Nanobody substitutions against a Saprospira pyrophosphohydrolase

The binder covers a surface of beta strands, flanked by a helix and the N-terminus, where exposed nonpolar side chains lie beside charged ones. The target is pyrimidine (deoxy)nucleoside triphosphate pyrophosphohydrolase from Saprospira. All structures here are predicted, and every outcome reflects a model's rating of the interface rather than a measurement.

Target sequence: MKIITVVAAIWQRADGRFFLAQRATGQSFAGQWEFPGGKLEAQETEPQALAREMEEEFGVQAQIGPFFMESLHPYKPQKTIRLRAYWIKSVQGVPQALEHAQLAWVLPQELLNYSLSQADIPIAKALLEQLD

Starting nanobody: QVQLVESGGGLVQAGGSLRLSCAASGAISSFALLTWFRQAPGKEREFVAAVDTEIDSTTYLPSVKGRFTISRDNAKNTVYLQMSSLKPEDTAVYYCGGLLRNPGDPDKFNDYWGQGTQVTVSS

The two are predicted to dock like this:
């Protein structure tokens, strides 16, 4: 089993809404919504990878906060995504959809109304449970 | 070390039900991920179902979602795949698998596989 580590951003705005991005057409899982991020490159730490992805995908400079949770999601023969989600501490700039079809700021109780990728559903559920 | 042994396969008519079992020689509660895969003749091995044991989250192949249920019994060290509304397309050898975190490096995993059990769904 090959493990592919992917980092994901949990970015919450001051009004409590979470940042989601919709995967573009012509990509794997097109049209699914996600907590955005990407794979690690050689010799990156997970926070470094996530900061780079936020700049590449949205044109913003993000300060990465603490680790939130990990989930394991098998998606291909002998391949498993290891999704590692981090809080975003702060962001400079206004996000632009440089690689995604759409961006959205979503109330916590509405997260599961979006067509999330299977790997992101556990993150959304855990965030909703924290509101109790 | 850890062995995984599947059982419960067989011949069933379309629309029928079958429960597969996967017995482990060690504690299944120590696996980070427990899985079912399948392989039809001439096809690549295909993901069917998984449970992430650390967050208690289940994942399914879209074509089996709502028909198959993965579950486990930690006391019996057994993983189950309950299959219902079976279709001829479900005919395959079904494999139980698991990922165990490497004791020296929690970012690395050792994978374990059973030998498989045949499921044949007749029309």

Numbering is sequential along each chain, not by an antibody scheme. Every substitution is in the binder and is tested on the best design so far, the incumbent.

Trial 1 is L33F, at a CDR1 leucine resting against target L72 and P74. The variant is far inferior by the score. The model cannot place it reliably, perhaps because a rigid ring is too bulky here.

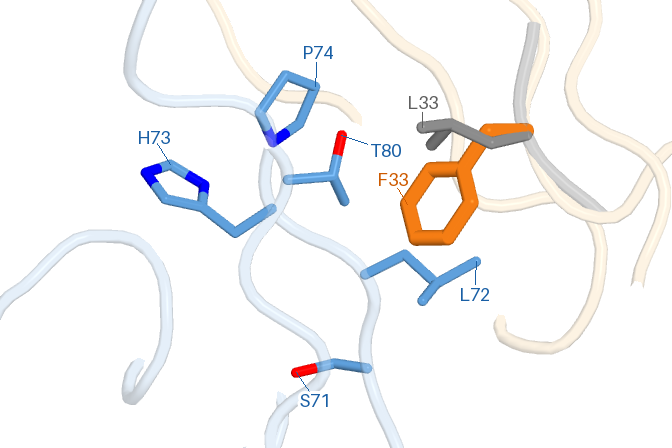
L33F overlaid on the earlier pose, with the old side chain gray, the new one orange, and target residues including L72 and P74 blue. Dashes in these pictures mark polar contacts in a single prediction; the discussion ignores those that don't recur across predictions.

Trial 2 tests A32L, where the CDR1 alanine only grazes target L72. The modelled interaction gets weaker. Leucine does settle against L72, but binder T59 and D107 lose their packing with target H73 and R82, suggesting that the added bulk shifts the binder.

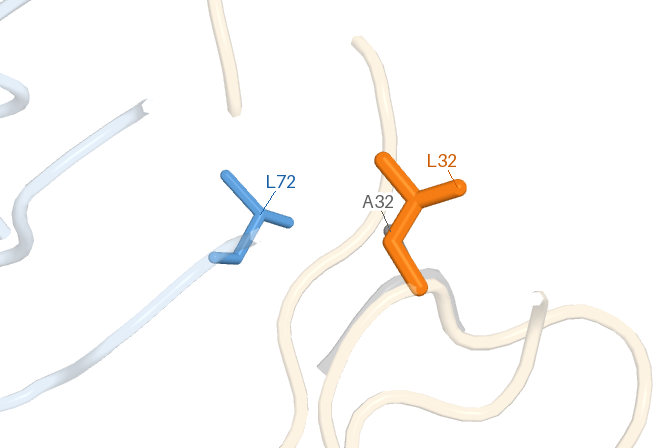
A32L beside target L72.

Trial 3, I55G, removes a CDR2 side chain that touches target M69, S71 and P122. This is predicted to weaken binding greatly, and no dependable binding mode emerges. The isoleucine probably supplies a nonpolar link between strand and helix that glycine cannot.

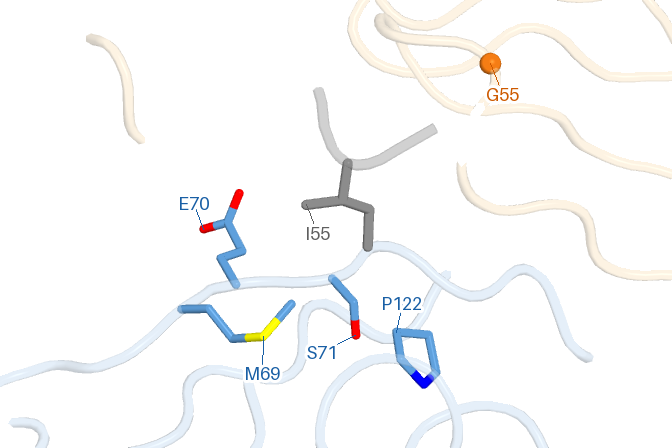
I55G on the earlier pose, near target M69, S71 and P122.

Trial 4 makes A50V in CDR2, where alanine lies against target P74. It comes out far ahead in the prediction and becomes the incumbent. Valine keeps the proline contact, and framework F37 gains target P74, Y75 and K76, although some contacts with target M1 and R82 are lost. A slightly larger side chain likely seats the binder more snugly around the proline.

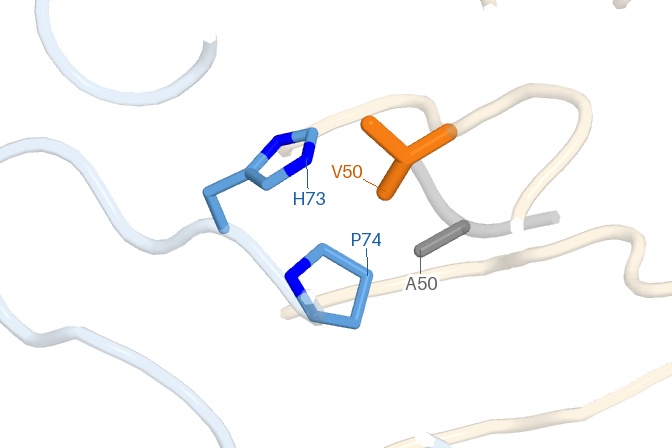
A50V with target H73 and P74.

In trial 5, F109V replaces a CDR3 ring that covers target I3 and L72. The change is predicted to destabilize the complex severely. The binder's placement becomes uncertain, plausibly because valine is too short to span this hydrophobic patch.

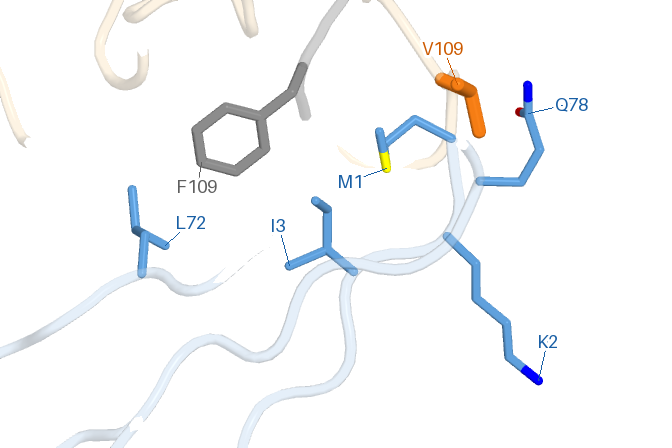
F109V on the earlier pose, near target I3 and L72.

Trial 6 repeats L33F, now with V50 present and the leucine still touching target L72 and P74. It falls far behind in the prediction, again without a reliable pose. The ring seems unsuitable with either residue at binder position 50.

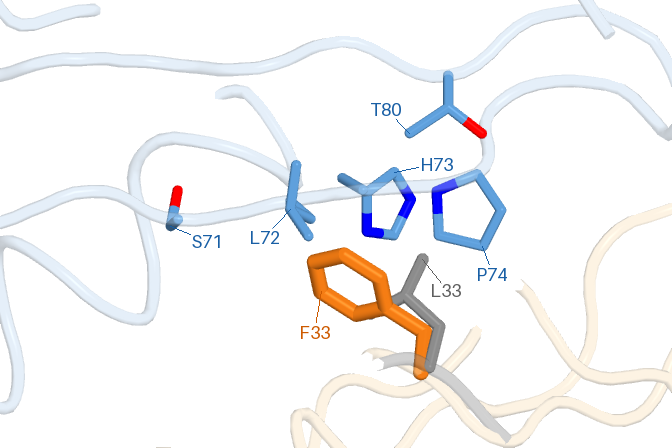
L33F on the earlier pose, near target L72, P74 and T80.

Trial 7 is L99W+D111I in CDR3. Both original residues contact target M1, and the leucine also reaches target T80. The pair is far inferior by the score. With no trustworthy geometry and both positions changed, this trial cannot assign the blame.

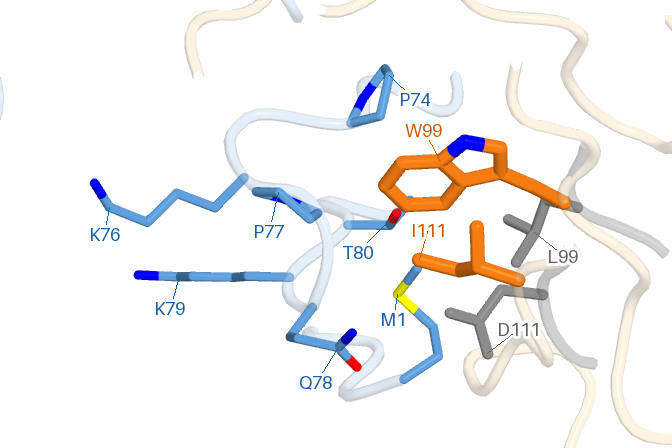
L99W+D111I on the earlier pose, near target M1, P77 and T80.

Trial 8 takes D111I alone, replacing the aspartate beside target M1. The modelled interaction gets much weaker, and the pose is unresolved. This substitution is thus damaging by itself, leaving the effect of L99W unknown. A polar, acidic side chain may suit the surroundings of the target's N-terminus.

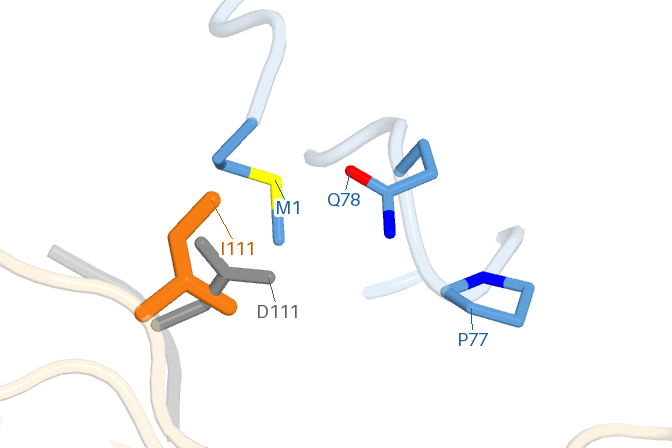
D111I on the earlier pose, near target M1, P77 and Q78.

Trial 9, V50M, lengthens the side chain facing target P74. It is predicted to weaken binding sharply. Methionine still touches the proline, but binder F37 loses target Y75, and the hydrogen bonds from binder D52 to target L72 and binder T58 to target K125 disappear. The space apparently fits valine, with alanine underfilling it and methionine overfilling it.

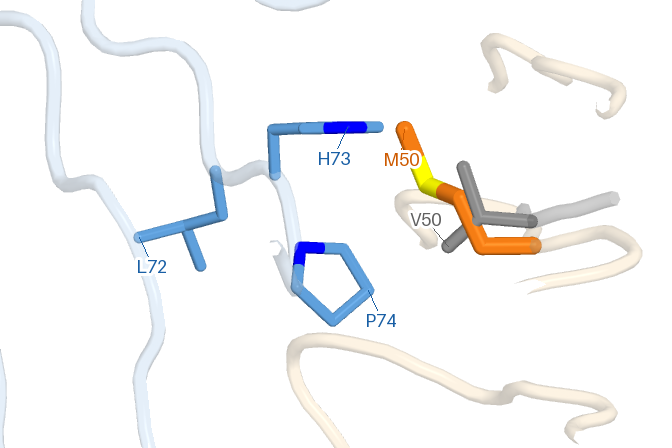
V50M with target L72, H73 and P74.

Trial 10 is D52N, at a CDR2 aspartate hydrogen-bonded to the backbone of target L72. The variant is superior by the score, so N52 joins V50 in the incumbent. Asparagine loses that bond and only brushes target S71 and L72, so the contacts do not explain the gain. One possibility is that a neutral amide costs less to bury than a carboxylate.

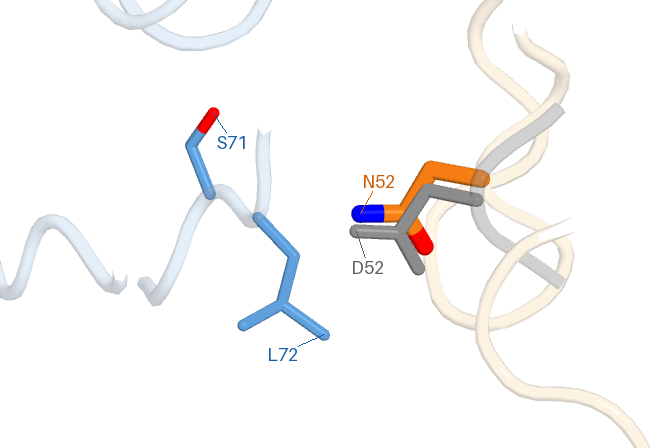
D52N beside target S71 and L72.

Trial 11 combines N52D+S57Y in CDR2, where the asparagine skims target S71 and L72 and the serine meets target P122. It comes out far behind in the prediction. Aspartate recovers its backbone hydrogen bond and tyrosine spreads over target I121, P122 and K125, but binder F37 loses target P74, K76 and P77. The reversal undoes an earlier gain, and tyrosine may also tilt the binder, though their shares cannot be separated.

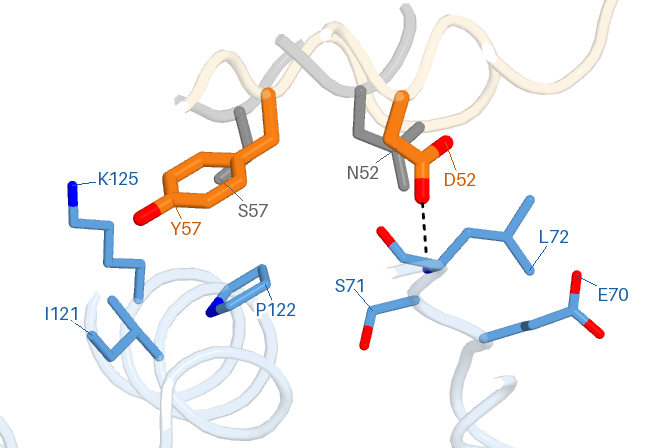
N52D+S57Y with target S71, L72, I121, P122 and K125.

Trial 12 is L33I+D107F. The leucine touches target L72 and P74, while the CDR3 aspartate forms a salt bridge with target R82. Together the substitutions are predicted to destabilize the complex greatly. Isoleucine keeps the leucine's partners, and phenylalanine lies along target R82 and R84, with a backbone hydrogen bond to R82. Binder F37, however, loses target P74 and K76. That shift or the missing salt bridge could be responsible, but neither substitution is isolated.

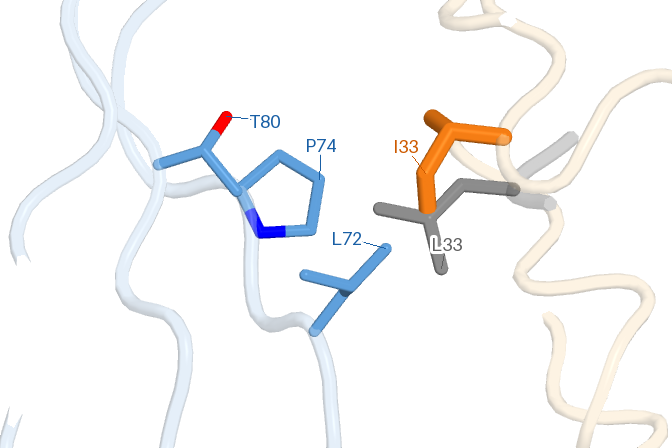
L33I with target L72, P74 and T80.

Trial 13 puts L99Y at the leucine contacting target M1 and T80. The modelled interaction gets far weaker. Tyrosine keeps M1, trades T80 for target P74 and hydrogen-bonds to the backbone of target P77. Binder E44 gains a salt bridge with target K76, while binder S57 leaves target P122. These contacts do not readily explain so large a drop, though the ring may displace the binder.

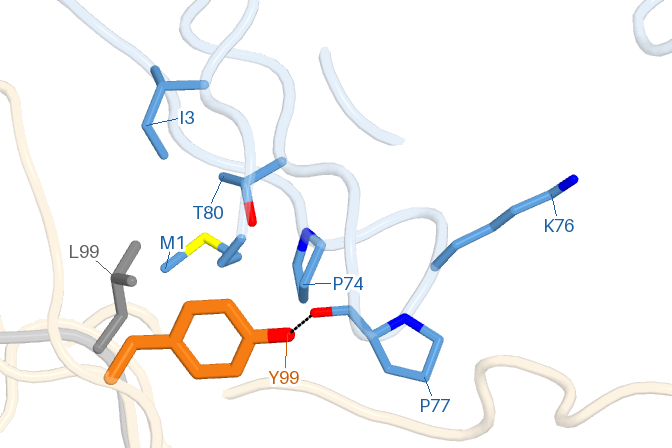
L99Y with target M1, P74, P77 and T80.

Trial 14 pairs L33M+N52Q, changing the leucine on target L72 and P74 and the asparagine in light contact with target S71 and L72. The pair is predicted to strengthen binding, and both enter the incumbent. Methionine retains only P74. Glutamine fits against S71 and L72, hydrogen-bonding to S71 and the L72 backbone, and binder F109 gains target R82. The longer amide plausibly makes these bonds without burying a charge, but the credit belongs to the pair.

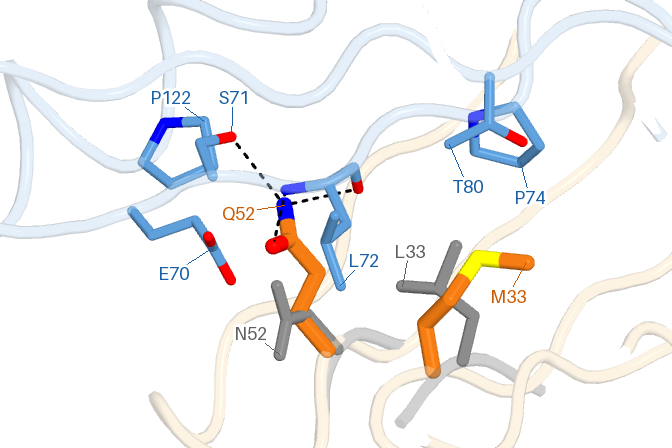
L33M+N52Q with target S71, L72 and P74.

Trial 15 is R101Y, at a CDR3 arginine that forms a salt bridge with target E70 while sitting near the like charge of target R82. By the score, the variant is far inferior. Tyrosine hydrogen-bonds to E70, but binder D107 and F109 lose their packing against R82. A neutral hydrogen bond seems a poor replacement for the ion pair.

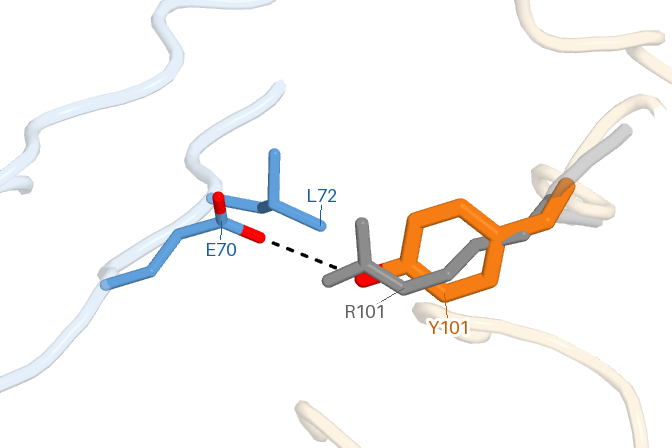
R101Y with target E70 and L72.

Trial 16 tries R101L at the same arginine, the partner of target E70. It lands far behind in the prediction. Leucine finds no consistent contact, and binder I55 loses target M69. Both replacements remove the possible repulsion with target R82, so the salt bridge appears to outweigh that cost.

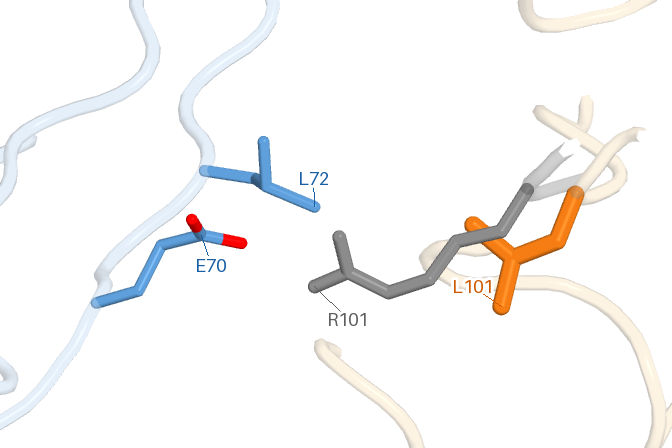
R101L with target E70 and L72.

The best design overall is the incumbent from trial 14, carrying L33M+A50V+D52Q relative to the start. It is far superior to the start by the score, and its interface is predicted with confidence.

Final nanobody: QVQLVESGGGLVQAGGSLRLSCAASGAISSFAMLTWFRQAPGKEREFVAVVQTEIDSTTYLPSVKGRFTISRDNAKNTVYLQMSSLKPEDTAVYYCGGLLRNPGDPDKFNDYWGQGTQVTVSS

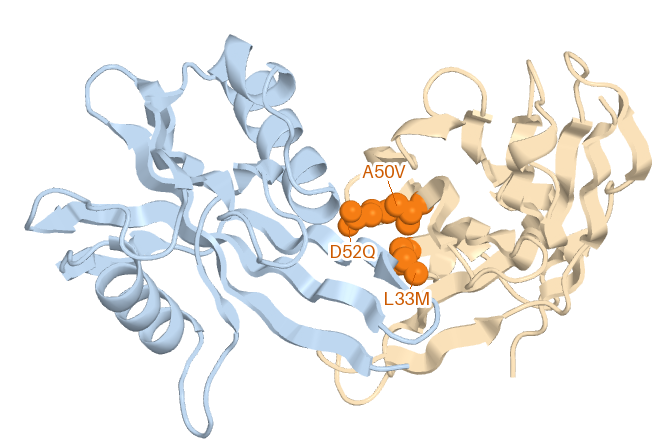
The whole final complex, with the target pale blue, the binder pale orange and side chains that differ from the start as orange spheres.

The predictions favor a binder that closely surrounds target P74 with M33, T35, F37, F47 and V50. Valine suits binder position 50 better than alanine or methionine, and position 33 accepts leucine or, alongside Q52, methionine. At binder position 52 they favor a neutral amide facing target S71 and L72. Around this center they favor keeping the binder's hydrophobic I55 against target M69 and P122, its aromatic F109 over target I3 and L72, its positive R101 opposite target E70, and its L99 and D111 beside target M1. Binder D107 opposite target R82 may also be worth keeping, on less direct evidence.

The changes to avoid, by these predictions, are aromatic rings at binder positions 33 and 99, leucine at 32, much smaller side chains at 55 and 109, isoleucine at 111, and loss of the charge at 101. New local contacts alone are a poor guide, since several bulky substitutions gain them while the modelled interaction as a whole gets weaker.